Student: The target is an endolysin: MIRVLVIAAAAMLAATPTAHASPVRPDTARVERYVRAHYPEVGTIGTVRSDRLPDHPSGRACDLMVPGWDTPEGKALGDRMADDLLANAGPLGIKYVIWRQEYRTPGGVRRRMANRGNATQNHYNHVHVTTWGDQGTEAL

The starting binder is an antibody Fv: VH: QITLKESGPTLVKPTQTLTLTCTVSGFSLTSNSVHWIRQPPGKALEWLGVIYIFGIKIYNAAFMSRLTITKDNSKNQVVLTMNNMDPVDTATYYCARLDRFLIVLDYWGQGTLVTVSS VL: DIQMTQSPSSLSASVGDRVTITCKASQDVRRFLAWYQQKPGKAPKLLIYDGSKRATGVPDRFSGSGYGTDFTFTISSLQPEDIATYFCQQSKTPPLTFGQGTKLEIK

The two are predicted to dock like this:
Amino acid sequence: MIRVLVIAAAAMLAATPTAHASPVRPDTARVERYVRAHYPEVGTIGTVRSDRLPDHPSGRACDLMVPGWDTPEGKALGDRMADDLLANAGPLGIKYVIWRQEYRTPGGVRRRMANRGNATQNHYNHVHVTTWGDQGTEAL
Amino acid sequence: QITLKESGPTLVKPTQTLTLTCTVSGFSLTSNSVHWIRQPPGKALEWLGVIYIFGIKIYNAAFMSRLTITKDNSKNQVVLTMNNMDPVDTATYYCARLDRFLIVLDYWGQGTLVTVSS
Amino acid sequence: DIQMTQSPSSLSASVGDRVTITCKASQDVRRFLAWYQQKPGKAPKLLIYDGSKRATGVPDRFSGSGYGTDFTFTISSLQPEDIATYFCQQSKTPPLTFGQGTKLEIK
């Protein structure tokens, strides 16, 4: 991840390391809490990081790491999470989800993404969530 | 209307197993998790554990060796089983719903007092 | 485990008084803190969630504020029916943990 290393080094030199500098947006924080409350199998949730796309740097995205993603059990976990998150996208403020090379929206758009190389780049080892930022409803 | 109601024995002897049933109405156990909490007389609330929507269970470490939580979605029931009861376990036992999105215990049962004595 | 410490443990006030109760978490719970009212022989009733939001049907005299580790619960004008014990509770990380409670009495 050459770009991540360069940006992380620049942030460290500027005394604003990515681990401490950027709060996640309200919708993204809501998704994190939802997942931690309902999916104890998920260990690591990656949020703010450097990226070409604005989703992660702006605090609007999180990566839900799926243990055993290359097993039937891991695939089932990721499938359940993706389905559940999309079904509840309004309350949670979710714009789209990517899981196992498939981009999905709450409105029913499903699109196979181009092969980008490895399991991480193709979203095989995590469920990616991008939120609107501050559109979720707590009353729903 | 969202309701939860605890049912089961109100008196158990030391060493016996307690079984309490939480019967829910107005929401689905496929949509919300149900937590068990107890309150010894005059003392603070103690969280016992939860069964998540998809069946994963998390227990308070202080009780996990004696505690089992199960559910039957079709019967709208969540069952608490606690082995080897002791007089110190005398408490009011509550079940409560976790709101799926606000992540807060928003509806509680009325509670049932369980007395553990000879 | 995240410890929740309430202050004071008991409080006596007159009808119409402003009442303030504090809750301190041993670790950052962000906004994920709730306040409950419990009357004798009854289950806790949710009053405030997410640190500051009133639950449905809760009168405006009840309010909450705070973020992270330090939280405040306020009754702006105490009413006779407000005699109860009040608890804070964090829901950021299992095990869910409760404050020891503040017993509120009317003079």

What does the site look like?

Tutor: Every structure and outcome here is a computed prediction, not a measurement. Numbering runs sequentially along each chain; H: and L: mark the binder's heavy and light chains, and target residues have no prefix. The heavy chain covers helical Tyr34, Ala37 and His38, the loop from Tyr39 to Glu41, and a helical patch including Asp84, Asn88 and Pro91. The light chain meets Glu32 and Arg33. Each mutant is built on, and compared with, the incumbent, the best design so far.

Student: True or false: H:phenylalanine 101 to glycine with L:arginine 30 to isoleucine is predicted to favor binding.

Tutor: False; it is predicted to disfavor binding strongly. H:Phe101 rests against Tyr34, Asn88 and Pro91, while L:Arg30 forms a salt bridge with Glu32. The mutant, lacking both ring and charge, cannot be placed reliably. Either loss could be responsible.

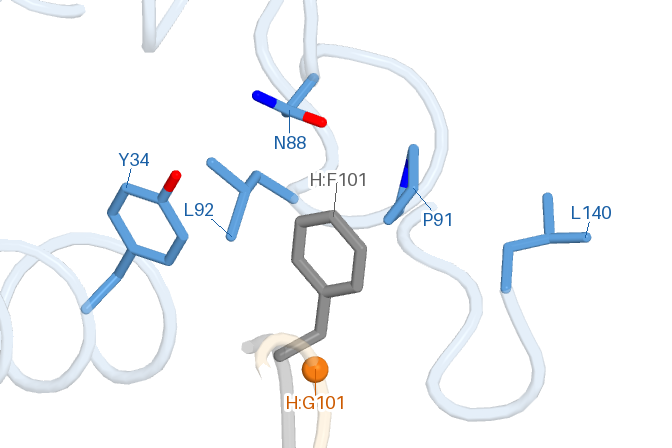
H:phenylalanine 101 to glycine on the earlier pose, old residue gray and new orange, with target Tyr34, Asn88 and Pro91 in blue. These views use one predicted model apiece and draw its polar contacts as dashes; the description keeps to bonds found in a majority of the models.

Student: Is L:arginine 31 to aspartate with L:serine 91 to tyrosine likely to make the binder stickier?

Tutor: Yes, it is predicted to be stickier, and becomes the incumbent. L:Arg31 only grazes the target's Ala29 and Arg30, and the aspartate just brushes Arg33. L:Tyr91 makes no lasting contact, and the hydrogen bonds to Arg33 from L:Ser91 and the H:Ile103 backbone disappear. These contacts do not explain the gain.

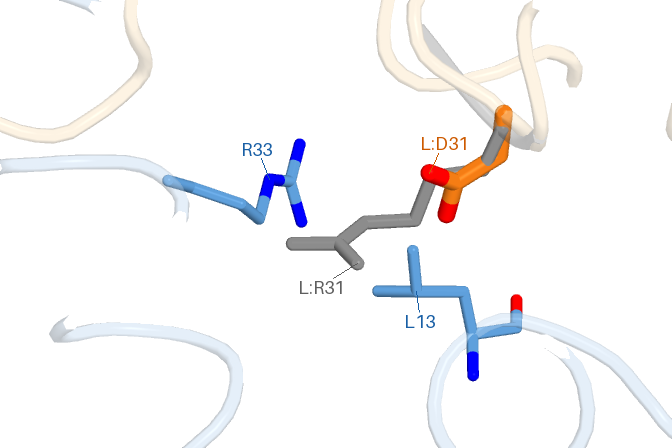
L:arginine 31 to aspartate with target Leu13 and Arg33, the old binder overlaid on the new pose.

Student: Say whether H:leucine 102 to threonine with H:isoleucine 103 to leucine raises predicted binding.

Tutor: It doesn't; it lowers predicted binding sharply, leaving no convincing complex. In the incumbent, H:Ile103 lies against Tyr34, Ala37 and His38, while H:Leu102 has no stable contact. Altered branching might spoil the fit, or threonine might reshape the loop.

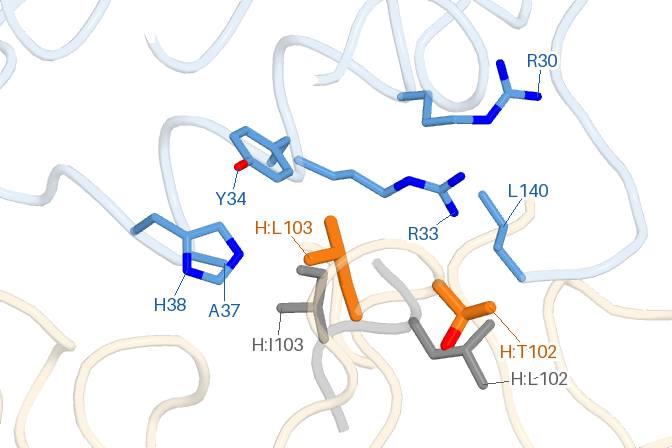
H:leucine 102 to threonine and H:isoleucine 103 to leucine, with target Tyr34, Ala37 and His38.

Student: Is H:leucine 98 to aspartate with H:phenylalanine 101 to leucine predicted to strengthen or weaken binding?

Tutor: Predicted to weaken it greatly, with no dependable pose. H:Leu98 only skims Ala37 and His38, whereas H:Phe101 covers Tyr34, Asn88, Pro91 and now Leu92. Leucine may fill that patch poorly, or a charge at H:98 may be costly to bury.

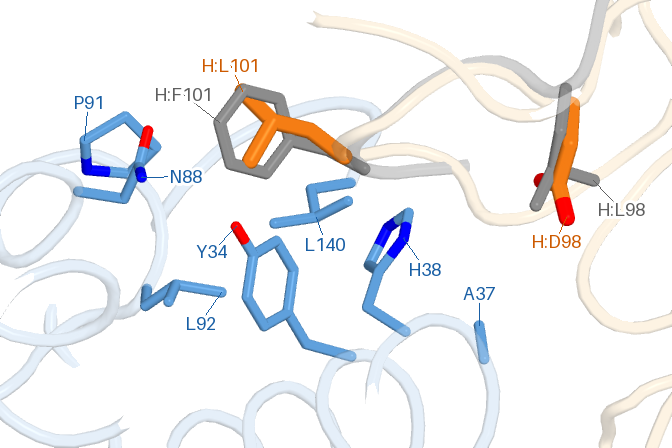
H:leucine 98 to aspartate and H:phenylalanine 101 to leucine, with target Tyr34, His38 and Pro91.

Student: True or false: H:arginine 100 to valine would favor modelled binding.

Tutor: False; it would heavily disfavor modelled binding. H:Arg100 packs against and hydrogen-bonds to Tyr34, makes a backbone hydrogen bond to His38, and pairs with Asp84. With this substitution alone, the binder's placement becomes uncertain, suggesting that arginine's reach and charge matter.

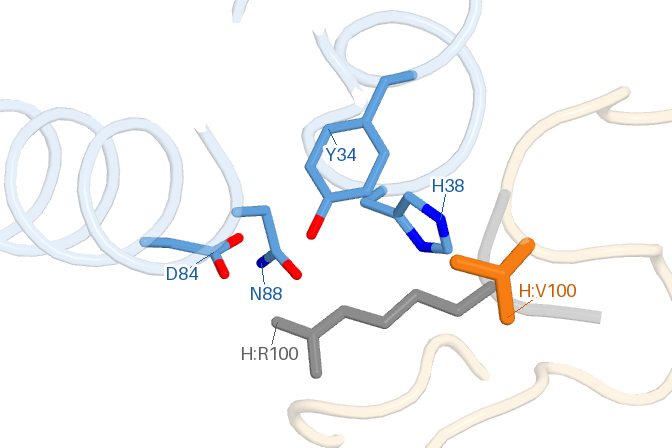
H:arginine 100 to valine, with target Tyr34, His38 and Asp84.

Student: Is H:tyrosine 52 to arginine with L:phenylalanine 32 to isoleucine likely to make it stickier?

Tutor: No, it is expected to be far less sticky. H:Tyr52 sits against Ala37, His38 and Pro40, and L:Phe32 against Arg33. No trustworthy pose emerges without them. Their flat rings probably supply useful packing, though the two effects cannot be separated.

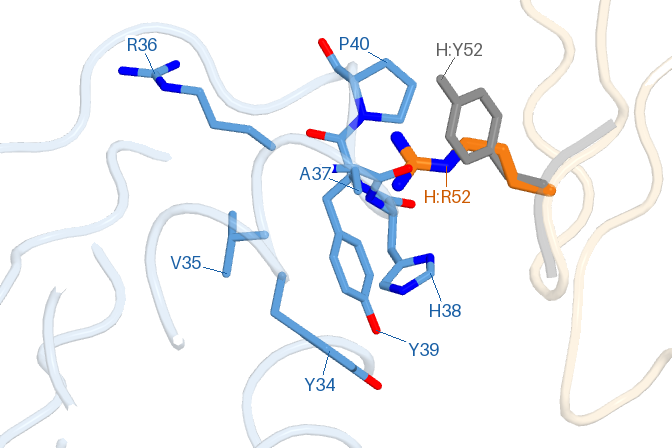
H:tyrosine 52 to arginine on the earlier pose, with target Ala37, His38 and Pro40.

Student: Say whether H:isoleucine 56 to lysine with L:leucine 96 to phenylalanine raises computed binding.

Tutor: It does, and both join the incumbent. H:Lys56 keeps isoleucine's packing against Pro40 and Glu41, and its charge may suit the glutamate. Neither residue at L:96 steadily touches the target. Elsewhere, H:Phe101 reaches Glu138, L:Lys53 meets Leu140 and hydrogen-bonds to its backbone, and H:Ile103 leaves His38. Neither substitution can take sole credit.

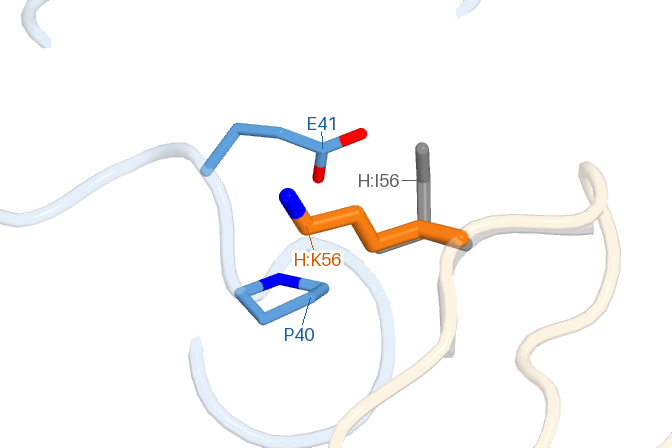
H:isoleucine 56 to lysine, with target Pro40 and Glu41.

Student: Is H:phenylalanine 101 to serine with L:lysine 53 to valine predicted to strengthen or weaken binding?

Tutor: Predicted to weaken it severely, and the pose is unresolved. Small, polar serine probably cannot replace a ring spanning Tyr34, Asn88, Pro91, Leu92 and Glu138. Valine also lacks a side-chain donor for the bond to Leu140, which may contribute.

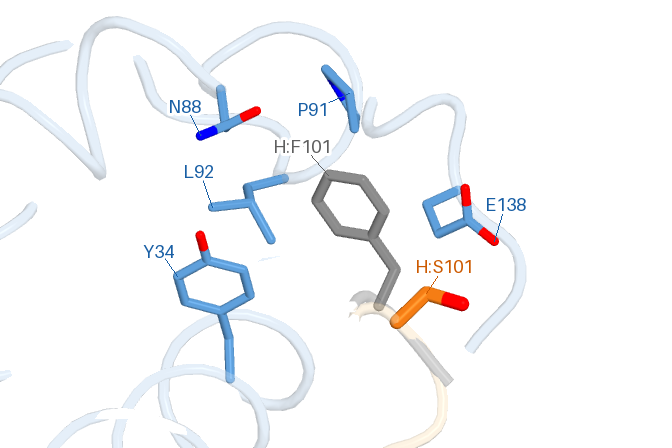
H:phenylalanine 101 to serine on the earlier pose, with target Tyr34, Pro91 and Glu138.

Student: True or false: H:lysine 56 to valine is predicted to favor binding.

Tutor: False; it is predicted to disfavor it. Valine still touches Pro40 and Glu41, but H:Phe101 loses Glu138 and L:Lys53 loses Leu140. Lysine's advantage may lie in its positive charge near Glu41, although no salt bridge appears.

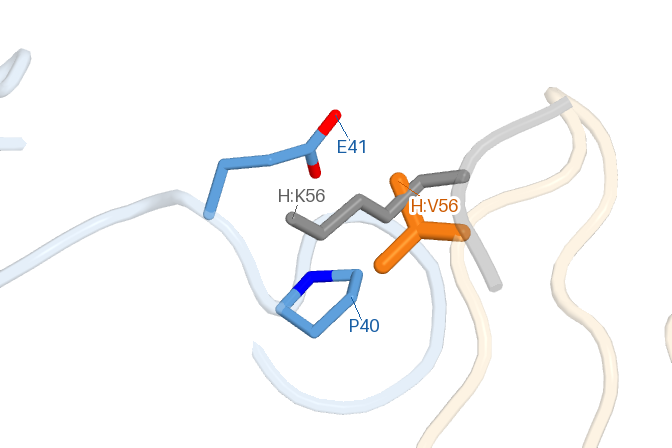
H:lysine 56 to valine, with target Pro40 and Glu41.

Student: Is H:isoleucine 53 to asparagine with H:arginine 100 to asparagine likely to make it stickier?

Tutor: No, it is predicted to be much less sticky, with no credible placement. H:Ile53 hardly reaches His38, while H:Arg100 engages Tyr34, His38 and Asp84. Asparagine, like valine, is short and neutral, so losing arginine is the likelier cause, though H:53 may contribute.

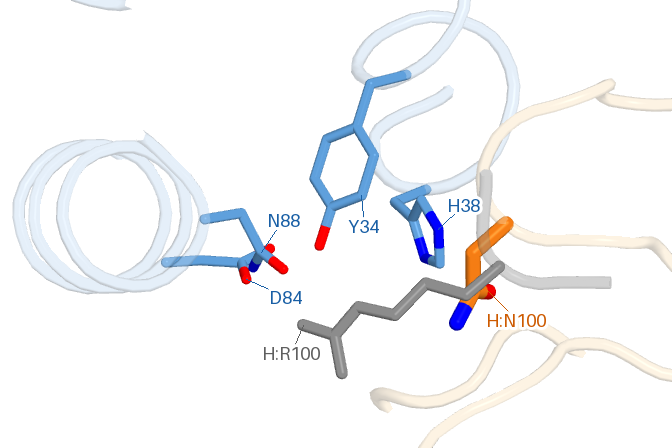
H:arginine 100 to asparagine, with target Tyr34, His38 and Asp84.

Student: Say whether H:isoleucine 58 to lysine raises predicted binding.

Tutor: It does, giving a new incumbent. H:Ile58 leans on Pro40, yet lysine holds no steady contact. H:Ile53 and H:Ile103 gain packing against His38, while the links from H:Phe101 to Glu138 and L:Lys53 to Leu140 vanish. The benefit may be indirect, through better seating around His38.

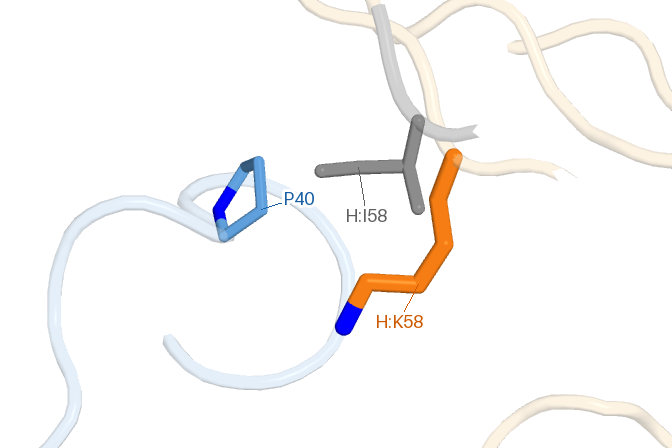
H:isoleucine 58 to lysine, with target Pro40.

Student: Is L:aspartate 31 to arginine with L:tyrosine 91 to serine predicted to strengthen or weaken binding?

Tutor: Neither; predicted binding stays about the same, and the incumbent remains. L:Asp31 by now forms a salt bridge with Arg33, which is lost, as is H:Ile53's packing against His38. L:Arg31 finds no regular partner, but L:Ser91 and the backbones of H:Leu102 and H:Ile103 hydrogen-bond to Arg33, perhaps compensating.

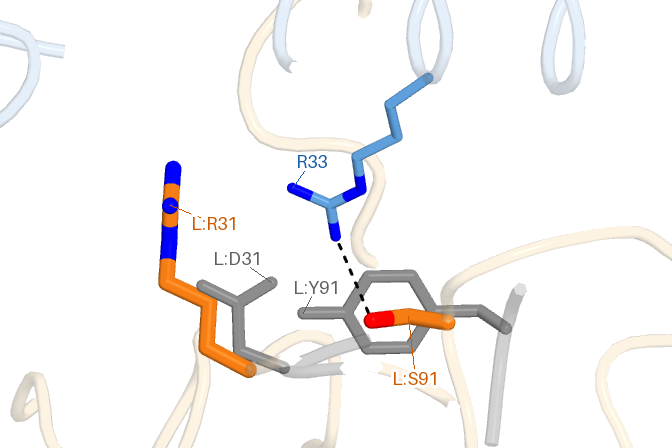
L:aspartate 31 to arginine and L:tyrosine 91 to serine with target Arg33, the old binder overlaid on the new pose.

Student: True or false: L:aspartate 31 to arginine alone would favor modelled binding.

Tutor: False; modelled binding would be essentially unaffected, so aspartate stays. Arginine trades the Arg33 salt bridge for packing against Leu140 and a hydrogen bond to that residue's backbone, while H:Phe101 regains Glu138. The bridge seems replaceable.

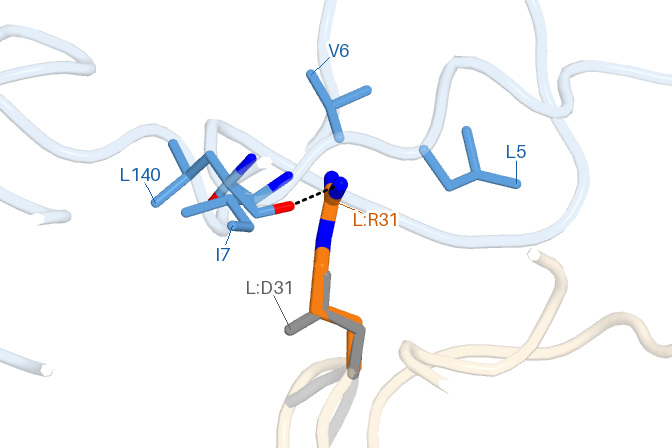
L:aspartate 31 to arginine with target Leu5, Val6, Ile7 and Leu140, the old binder overlaid on the new pose.

Student: Is H:phenylalanine 54 to glutamine with H:isoleucine 103 to tryptophan likely to make the binder stickier?

Tutor: No, it is predicted to be far less sticky, with no reliable fit to the target. H:Phe54 lies against Tyr39 and Arg80, and H:Ile103 nestles against Arg33, Ala37 and His38. Bulky tryptophan may crowd that helix, or polar glutamine may be a poor stand-in for the ring; either could explain the drop.

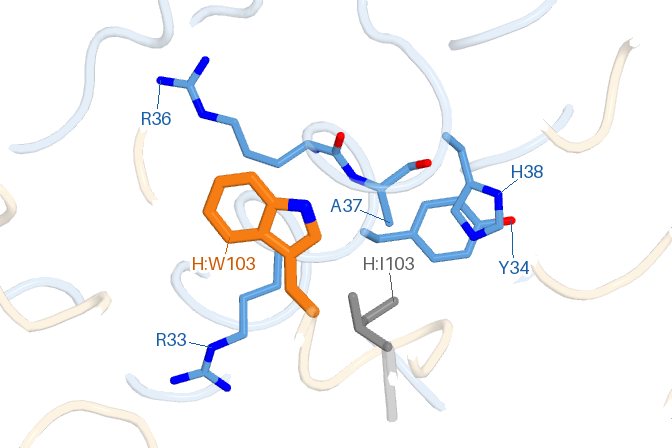
H:isoleucine 103 to tryptophan, with target Arg33, Ala37 and His38.

Student: Which design ranks best overall?

Tutor: The one carrying H:Lys56, H:Lys58, L:Asp31, L:Tyr91 and L:Phe96, with a confidently modelled interface and far better predicted binding than the start: VH: QITLKESGPTLVKPTQTLTLTCTVSGFSLTSNSVHWIRQPPGKALEWLGVIYIFGKKKYNAAFMSRLTITKDNSKNQVVLTMNNMDPVDTATYYCARLDRFLIVLDYWGQGTLVTVSS VL: DIQMTQSPSSLSASVGDRVTITCKASQDVRDFLAWYQQKPGKAPKLLIYDGSKRATGVPDRFSGSGYGTDFTFTISSLQPEDIATYFCQQYKTPPFTFGQGTKLEIK

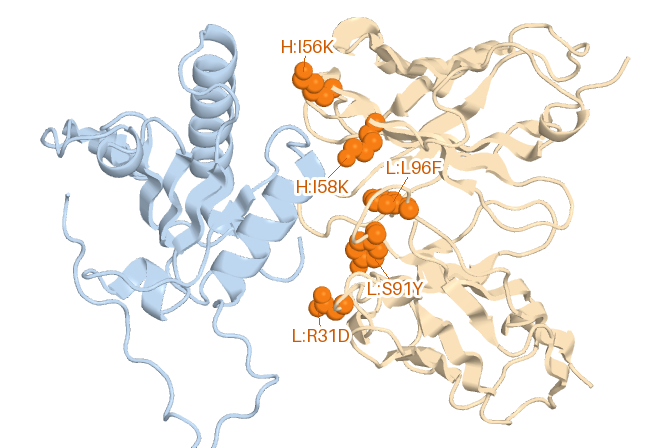
The final complex, target pale blue and binder pale orange, with side chains that differ from the start as orange spheres.

Student: What does this target want from a binder?

Tutor: The predictions favor a long, positive arginine at H:100 between Tyr34 and Asp84, and an aromatic ring at H:101 over Tyr34 and Pro91. They also favor keeping rings at H:52, H:54 and L:32, and isoleucine at H:103, though all these except H:100 change only in pairs. At the edge, lysine is preferred to valine at H:56 and to isoleucine at H:58, while L:31 and L:91 allow alternatives around Arg33. Above all, the predictions argue against short, neutral residues at H:100 and against shrinking H:101.